The target is a DNA-binding transcriptional regulator of the LysR family, from Moraxellaceae.

Target sequence: MNRRISLRQMEYFVGTAKHGSILAASEEVHISSPSISAAIAHIEKELEVQLFIRQHAKGLQLTPVGELLKKKCQRILDETSDLYAWAAEISSEVKGKLKLGCYIGAAPTLYSEVIQHYSQTFEQVEIDLNLDTPRMLMMSLLSNKLDLALTFDLQIDEKQVNFQPLASLPPYALVAANHPLASEKSVSLKTLSKLPMVLLDIPYSYEYFLSLFEQQGLTPNIHTQSHYVEIVKTMVANELGYSIFNTRPRVNTAMDGKELVRIPIQGNLRPMKIGIMTPINAHNTLLVKSFIQHCQRCFADGNIPGMSAL

Starting binder, a 66-residue minibinder: IEEFLRRLRFVSHFRNRDREFFFFLDERGDLYLYYRDRSNGDDDDYFLYYFDNDTGRPVLIFRRRR

Backbone model:
């Protein structure tokens, strides 16, 4: 077998493609520009392909074959990193950097009792925490910017991700403490549909909230909307309308300190499930497995970390 | 205080009776509320809050009465 392309040469190629410049790549990896150029030329010779073209004012650009080879080389380099991680797993220590996504609306409930608790238990682990919306977490996970995400089961594509549920979170109505509904034990969607709604209009969550009404043949009266959980809560606390949420932080106040009240919604409504999302084809390192197991322990016996009962 | 708010990006505004709410983001995406309350009749109260995502609590940064 005449396999003449080295992992080092693949790394130099991928680095050059990333920076669009041999000089910039040489500065990042601390290798001479001639050595990087030779590595690229060697790959082109061995595979009988052209990987780059020089474009005026743009520097080096990948050819169509170069784009495909970059993806293949990156996969090989990633699998080599997985081998080193596997070897470290034999030493029976959990350590390294965990790229963790978390739904921003759940962060106030999960940060202390799950995420920070994990860091205190596994002191050699560095958590790189990214707070974002469910759609952005999905995109970051699929682009390998995250190892896993704590998020909702909204618009799951089972061909691209795995989802491990941890808890079910039924929807509830959120109202100001002085709202007429605040003293009610429950409320119907029919009643809510006649009242002004302040809608959290984050993609995926927006569709979920609307679907609750549509499945009963109802149309909500959307008075206003916002992408920001705390803006919606502050509007609700200041009598612009009700909203619907699923997470139940122990602190139930708006940004201006006004109290909010949660009211169960009547019916058999589809809950949101909070859980762990991973890419369908990901290697579950010891680090990722230890975090998943930690989450399972935190949610064991019906416990929902950082959340109040309805 | 005014100079601090000038560095932030305005996001949203609403009014409810004697209260007026202005929301801002910093470059990291952290949310701030600047809020004026005229319900006391004699003086305006001005508040600046920061939302701490770690604790889920608003943090009062500044209060001024005029």
């Amino acid at each position: 077998m005449n396999r003449r392309i080295s992992l080092r040469q693949m790394e130099y190629f991928v680095g050059t493609a990333k920076h669009g410049s041999i000089l910039a790549a040489s500065e990042e990896v601390h290798i001479s520009s001639p050595s990087i150029s030779a590595a690229i030329a060697h790959i082109e010779k061995e595979l009988e392909v052209q990987l780059f073209i020089r474009q005026h004012a743009k520097g080096l650009q990948l050819t169509p074959v170069g784009e495909l080879l970059k993806k293949k080389c990156q996969r090989i380099l990633d699998e080599t990193s997985d081998l080193y991680a596997w070897a470290a797993e034999i030493s029976s220590e959990v350590k390294g950097k965990l790229k963790l996504g978390c739904y921003i609306g759940a962060a106030p409930t999960l940060y202390s009792e799950v995420i920070q608790h994990y860091s205190q238990t596994f002191e050699q682990v560095e958590i790189d925490l990214n707070l974002d919306t469910p759609r952005m977490l999905m995109m970051s996970l699929l682009s390998n910017k995250l190892d896993l995400a704590l998020t909702f089961d909204l618009q799951i594509d089972e061909k691209q991700v795995n989802f491990q549920p941890l808890a079910s979170l039924p929807p509830y109505a959120l109202v100001a403490a002085n709202h007429p509904l605040a003293s009610e034990k429950s409320v119907s969607l029919k009643t809510l549909s006649k009242l002004p709604m302040v809608l959290l209009d984050i993609p995926y969550s927006y569709e979920y909230f609307l679907s609750l009404f549509e499945q009963q043949g109802l149309t909500p009266n959307i008075h206003t909307q916002s992408h920001y959980v705390e803006i919606v809560k502050t509007m609700v606390a200041n009598e612009l309308g009700y909203s619907i949420f699923n997470t139940r932080p122990r602190v139930n106040t708006a940004m201006d300190g006004k109290e909010l009240v949660r009211i169960p919604i009547q019916g058999n409504l589809r809950p949101m499930k909070i859980g762990i999302m991973t890419p369908i084809n990901a290697h579950n390192t010891l680090l990722v497995k230890s975090f998943i197991q930690h989450c399972q322990r935190c949610f064991a016996d019906g416990n929902i970390p950082g959340m109040s009962a309805l | 205080i005014e100079e601090f708010l000038r560095r932030l990006r305005f996001v949203s505004h609403f009014r409810n009776r004697d209260r007026e709410f202005f929301f801002f983001l910093d470059e990291r995406g952290d949310l701030y509320l600047y809020y004026r309350d005229r319900s006391n009749g004699d003086d305006d109260d001005y508040f600046l809050y920061y939302f701490d995502n770690d604790t889920g609590r608003p943090v009062l940064i500044f209060r001024r009465r005029r």

Nothing was measured in the lab: every structure and outcome here is a computed prediction.

## Mutant 1: F51E

Phe51, on the binder's fourth strand, lay against the target's Glu230 and Met255. Carrying F51E, the binder was predicted to bind far more weakly than the starting design, which remained the incumbent. The glutamate lost Met255 and sat close to Glu230, so repulsion between the carboxylates was a likely cause. Nearby, binder Thr55 replaced Asp54 against target Tyr111, and binder Arg57 left target Val251.

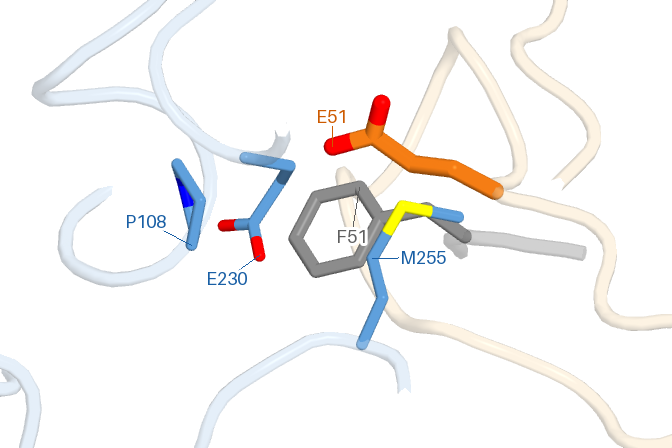
F51E beside target Pro108, Glu230 and Met255, with the old side chain gray, the new one orange and target residues blue. Dashes in these pictures mark polar contacts in a single prediction; a bond that most other predictions lack is treated as absent in the text.

## Mutant 2: F51Y

F51Y added a hydroxyl to the same ring beside the target's Glu230 and Met255. The binder was modelled as binding about as well as before, and the incumbent stayed. Tyrosine kept both contacts and hydrogen-bonded to Glu230. That bond may only have repaid the cost of taking the polar groups out of water.

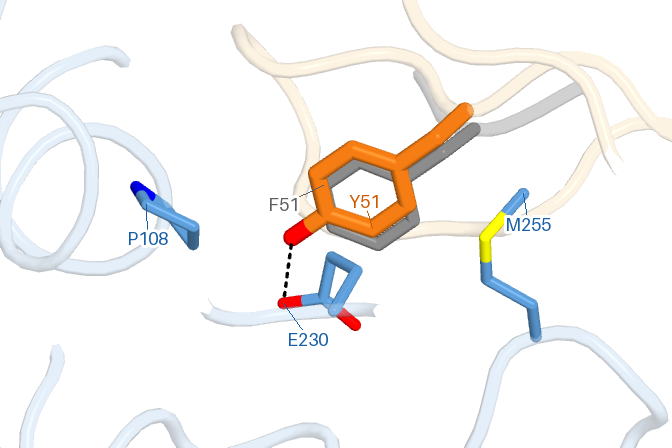
F51Y with target Pro108, Glu230 and Met255.

## Mutant 3: L33Y+F51N+R57W

Leu33, on the binder's third strand, touched target Met255 and Asp256. Phe51 met Glu230 and Met255, and Arg57, on the fifth strand, met Val251. Predicted binding under L33Y+F51N+R57W was severely impaired, and the set was dropped. The complex could not be modelled reliably, so there were no new contacts to read. The larger rings at 33 and 57 might have crowded the interface, but no single mutation could be blamed.

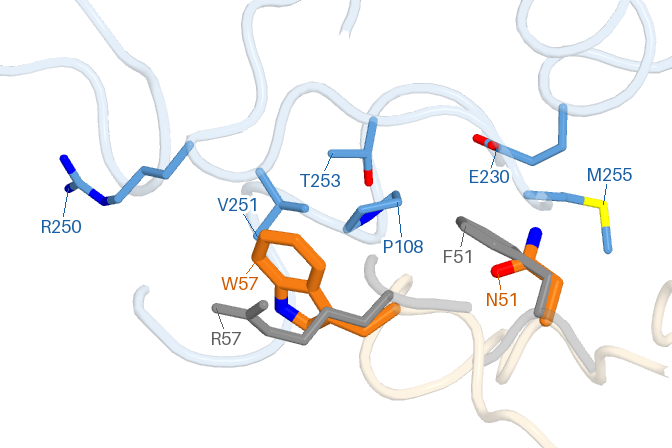
R57W and F51N laid onto the earlier design's pose, with target Pro108, Glu230, Arg250, Val251, Thr253 and Met255.

## Mutant 4: F51N

Here F51N alone replaced the ring that touched target Glu230 and Met255 with a small, neutral amide. With it in place, computed binding stayed about level, and the incumbent was kept. Asn51 held on to Met255 only, while binder Thr55 reached target Tyr111 and binder Arg57 left Val251. The ring was evidently dispensable, which pointed to charge as the trouble with glutamate. F51N alone also could not account for the previous mutant's loss.

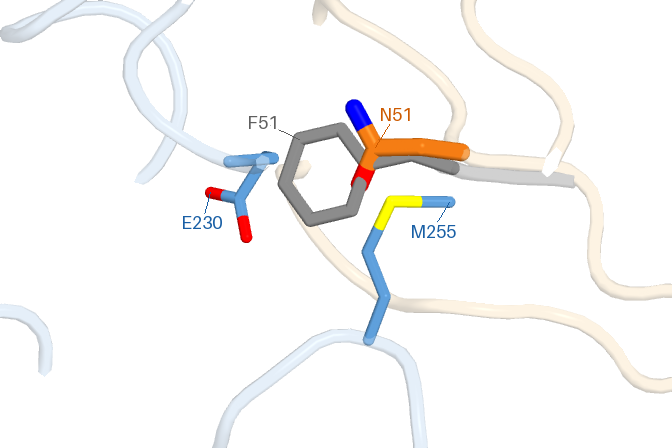
F51N with target Glu230 and Met255, the old binder laid onto the new pose.

## Mutant 5: F14L+L33V+Y49H

Phe14, on the binder's first strand, sat among target Thr234, Met235, Asn238 and Leu240. Leu33 touched Met255 and Asp256, and Tyr49, on the fourth strand, touched Asp256. In this binder, F14L+L33V+Y49H sharply reduced predicted binding and was discarded. No trustworthy arrangement of the complex emerged. Each mutation shrank a contacting side chain, so together they may have left the sheet fitting too loosely against the target.

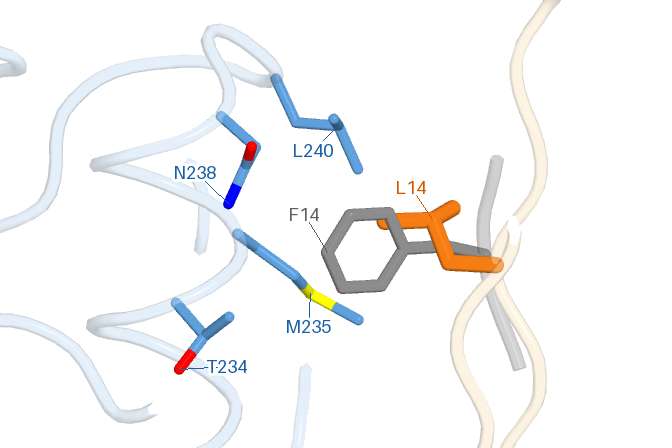
F14L laid onto the earlier design's pose, with target Thr234, Met235, Asn238 and Leu240.

## Mutant 6: F23K+L31W+F51D

Phe23, on the binder's second strand, covered target Ile231, Thr234 and Met255. Leu31, on the third, shared Ile231 and Met255, and Phe51 lay by Glu230 and Met255. F23K+L31W+F51D came out as a large predicted loss of affinity, leaving the incumbent in place. The binder's position was again uncertain. Plausible causes included a lysine in a hydrophobic patch, an oversized tryptophan and another carboxylate near Glu230, but they could not be separated.

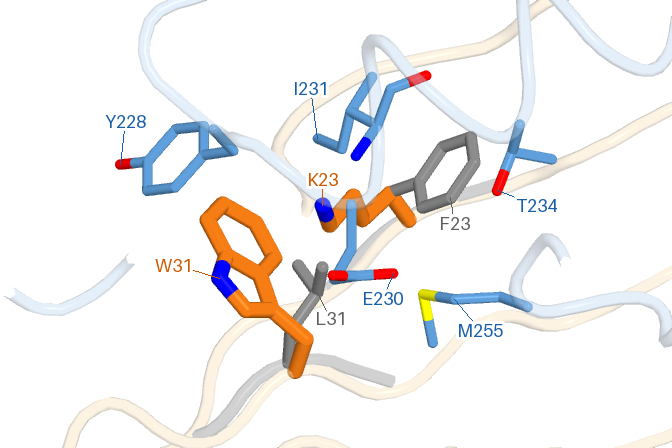
F23K and L31W laid onto the earlier design's pose, with target Tyr228, Glu230, Ile231, Thr234 and Met255.

## Mutant 7: S12Q

Ser12, on the binder's first strand, only grazed the target's Ile231 and Met235. Carrying S12Q, the binder improved in predicted binding and became the incumbent. Glutamine lay against both helical residues and hydrogen-bonded to target Ser226 and the backbone of Gln225. Its length probably explained the gain: the methylenes could cover hydrophobic surface while the amide reached polar partners on the target's strand.

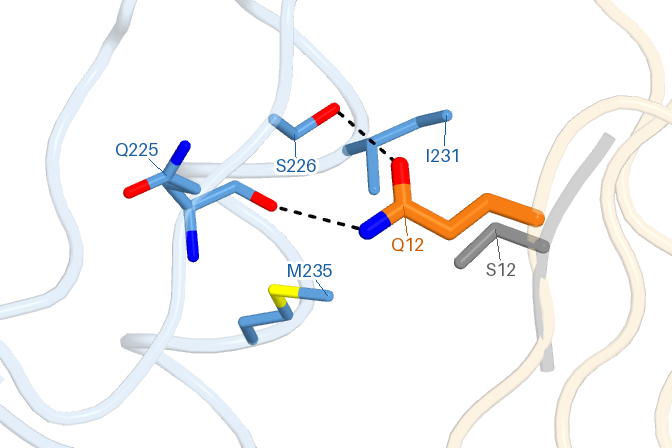
S12Q with target Gln225, Ser226, Ile231 and Met235.

## Mutant 8: L33F

Binder Leu33 rested against Met255 and Asp256 in a target loop. L33F was predicted to make the binder bind much worse and was not kept. The ring retained Met255 but lost Asp256, as did binder Tyr49, while binder Arg19 formed a salt bridge and a backbone hydrogen bond with that aspartate. Binder Asn16 and Phe51 also lost side-chain packing with Asn238 and Pro108, respectively. The ring seemed to disturb a fit that the new polar contacts could not restore. Since tyrosine and valine had also appeared here in poor mutants, leucine's particular shape may have mattered.

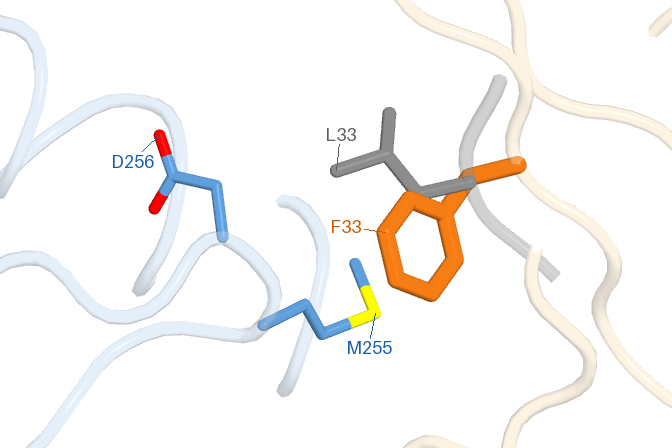
L33F with target Met255 and Asp256.

## Mutant 9: L25E

Leu25, on the binder's second strand, leaned on Tyr228 in a target loop. Modelled binding under L25E was essentially preserved, and the S12Q incumbent stood. Glutamate stayed against Tyr228 and hydrogen-bonded to it. Binder Arg9 also bonded to the tyrosine, and binder Leu31 came into contact with it. Tyr228 offers both a ring and a hydroxyl, which may be why either kind of partner served.

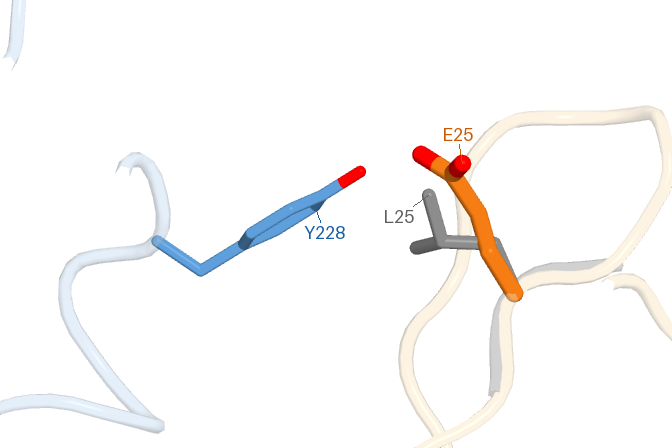
L25E with target Tyr228.

## Mutant 10: N53V+D54V+P58V

In a binder loop, Asn53 brushed target Ala107, Pro108 and Leu131, and Asp54 touched Tyr111. Pro58, on the fifth strand, met Met255. With N53V+D54V+P58V in place, predicted binding rose, and this mutant became the incumbent, keeping S12Q.

Val53 settled against target Ile104 and Leu131, Val54 against Tyr111 and Leu131, and Val58 against Met255. Binder Thr55 joined in at Tyr111, while Asn16, Phe51 and Arg57 gave up packing with target Asn238, Pro108 and Val251, respectively. A hydrophobic loop probably suited this nonpolar patch better than an amide and a carboxylate had, though no valine was tested alone.

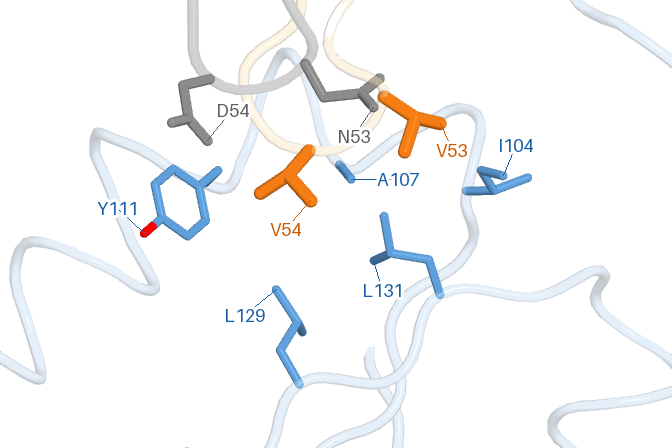
N53V and D54V with target Ile104, Ala107, Tyr111, Leu129 and Leu131.

## Mutant 11: F14N

Binder Phe14 spanned target Thr234, Met235, Asn238 and Leu240, at the end of a helix. In this binder, F14N reduced computed binding, so phenylalanine stayed. Asparagine reached only Met235. Binder Gln12 lost Met235 and Phe21 lost Thr234, although Asn16 picked up Leu240. The site seemed to need a broad hydrophobic side chain, both to fill it and to keep its neighbours seated.

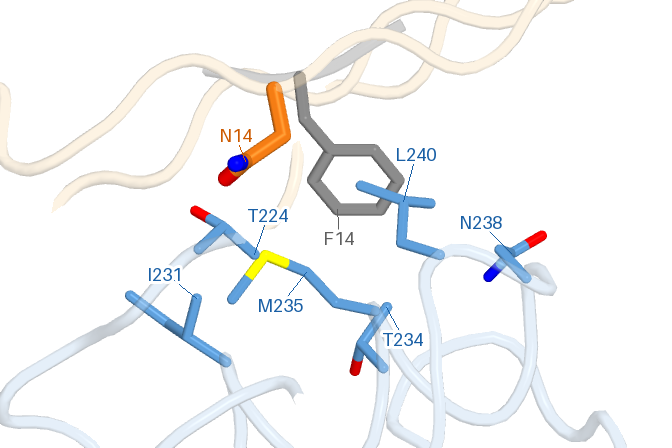
F14N with target Thr224, Ile231, Thr234, Met235, Asn238 and Leu240.

## Mutant 12: Y49W

In the incumbent, Tyr49 lay against the target's Met255 and Asp256. Y49W registered as roughly neutral for predicted affinity and was not adopted. Tryptophan touched the same residues, suggesting that there was room for a larger ring but nothing more for it to reach.

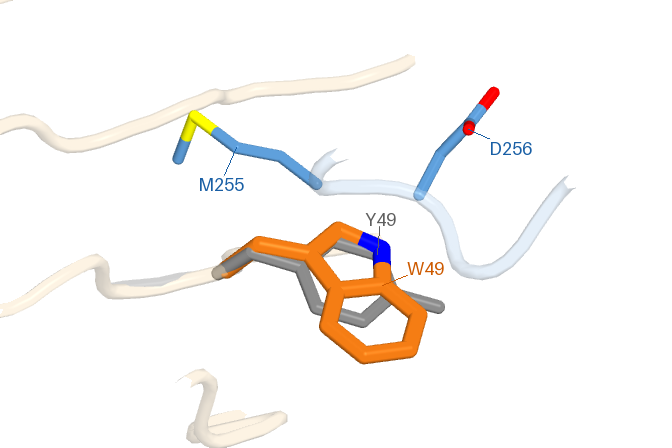
Y49W with target Met255 and Asp256.

## Mutant 13: F51H

F51H put a smaller, more polar ring where binder Phe51 met target Glu230 and Met255. Carrying it, the binder was about unchanged in predicted binding, and the incumbent remained. Histidine kept both contacts, though binder Val54 slipped off target Leu131. As with tyrosine and asparagine, the position appeared to accept polarity that brought no negative charge.

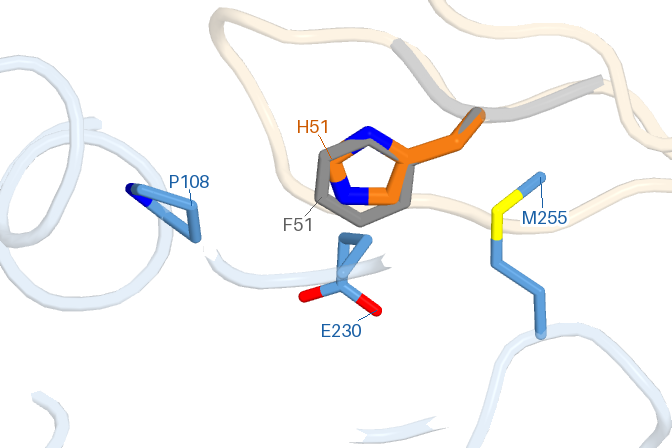
F51H with target Pro108, Glu230 and Met255.

## Mutant 14: N40P+Y49W+R63Y

Asn40, in a binder loop, and Arg63, on the fifth strand, had no lasting contact with the target, while Tyr49 touched Met255 and Asp256. N40P+Y49W+R63Y left the binder's modelled binding much as it was, and none was carried forward. Pro40 and Tyr63 also stayed off the interface, and Trp49 behaved as it had alone, which probably explained the flat result. Binder Arg17 gained a salt bridge to target Glu239, and Phe23 lost Met255.

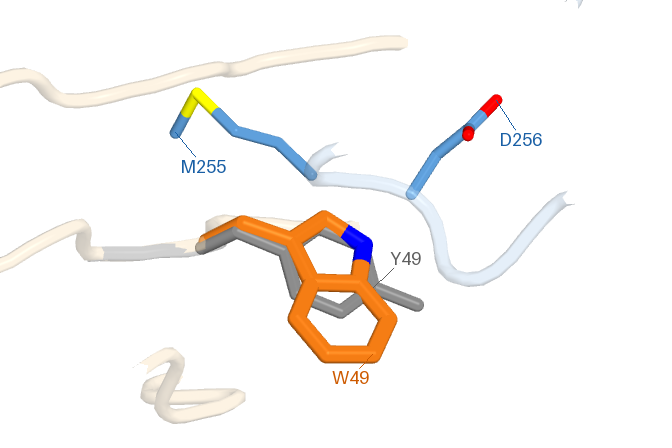
Y49W in the triple mutant, with target Met255 and Asp256.

## Mutant 15: F14L+L31Q+F51R

Binder Phe14 covered target Thr234, Met235, Asn238 and Leu240, Leu31 touched Ile231 and Met255, and Phe51 touched Glu230 and Met255. Predicted binding under F14L+L31Q+F51R was impaired, and the incumbent held.

Leu14 kept only Met235 and Leu240, and Gln31 traded Ile231 for Glu230. Arg51 kept its predecessor's contacts and formed a salt bridge with Glu230. Elsewhere on the binder, Asn16 gained Leu240, but Gln12 lost Met235, and Phe23 and Tyr49 lost Met255. The thinner hydrophobic packing may have outweighed the salt bridge, although the individual effects were unresolved.

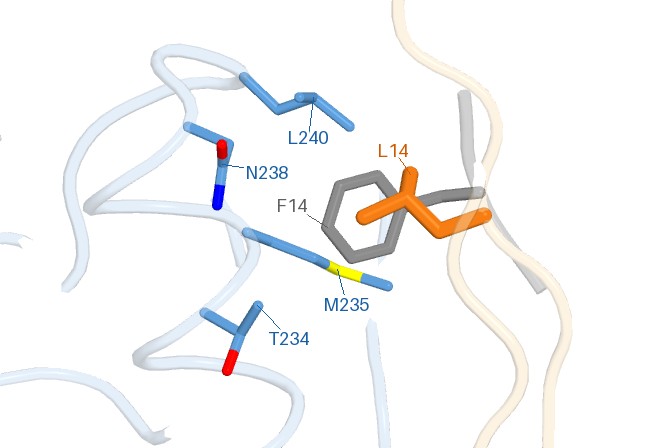
F14L with target Thr234, Met235, Asn238 and Leu240.

## Mutant 16: D30N

Asp30, on the binder's third strand, made no persistent contact with the target. With D30N in place, predicted binding stayed about level, and the mutation was not retained. Asparagine also stayed clear, so the charge here seemed to matter little. Binder Val54 lost target Leu131, for no evident reason.

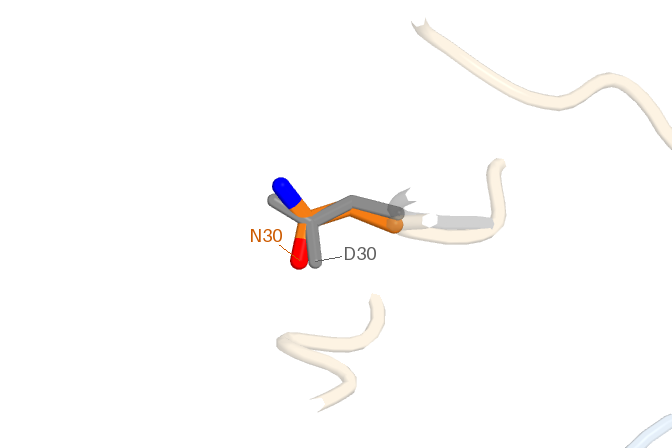
D30N, with no target residue close enough to be drawn.

## Mutant 17: N16A+R19K+Y49W

Asn16, on the binder's first strand, hydrogen-bonded to the backbone of target Asn238. Arg19, on the second, sat near the similarly charged Lys258, and Tyr49 touched Met255 and Asp256. In this binder, N16A+R19K+Y49W did not appreciably alter computed binding, and the incumbent stayed.

Ala16 lost the hydrogen bond and only skimmed Asn238 and Leu240. Lys19 left a positive charge beside Lys258, and Trp49 kept the tyrosine's contacts. Binder Phe14, Phe23 and Val53 lost target Asn238, Met255 and Ile104, respectively. The Asn16 bond therefore looked dispensable, at least in this combination.

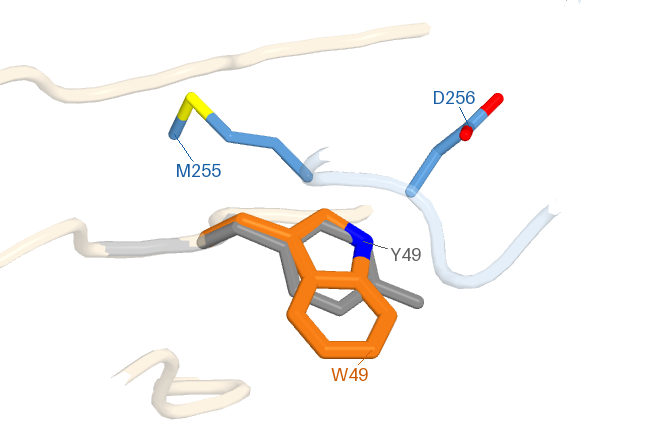
Y49W alongside target Met255 and Asp256.

## The best design and what the target wants

The best design was mutant 10, carrying S12Q+N53V+D54V+P58V. It was predicted to bind far better than the start, with a confidently modelled interface.

Final sequence: IEEFLRRLRFVQHFRNRDREFFFFLDERGDLYLYYRDRSNGDDDDYFLYYFDVVTGRVVLIFRRRR

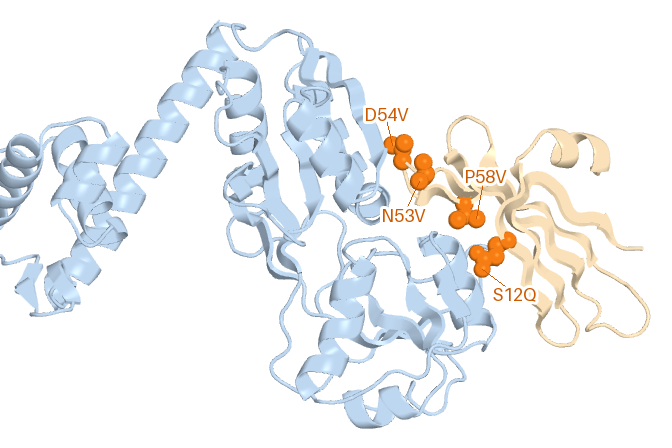
The whole final complex, with the target pale blue, the binder pale orange and side chains that differ from the start as orange spheres.

The predictions favored a hydrophobic sheet face laid over the target's Ile231, Thr234, Met235 and Met255. On the binder, that meant a large aromatic at 14, leucine at 33, and retaining Phe21, Phe23 and Leu31, although these last three were never changed alone. The gains came from extending that face: a long, neutral hydrogen-bonding side chain at 12 to reach target Gln225 and Ser226, and valines at 53, 54 and 58, taken as a set, to cover Ile104, Tyr111, Leu131 and Met255.

Other binder positions were more forgiving. Position 25 accepted leucine or glutamate, 49 accepted tyrosine or tryptophan, and 51 accepted phenylalanine, tyrosine, histidine or asparagine. The predictions argued against a negative charge at 51 beside target Glu230, an aromatic ring at 33 and a small polar residue at 14. They gave no reason to change residues away from the interface, or to trade hydrophobic packing for a salt bridge.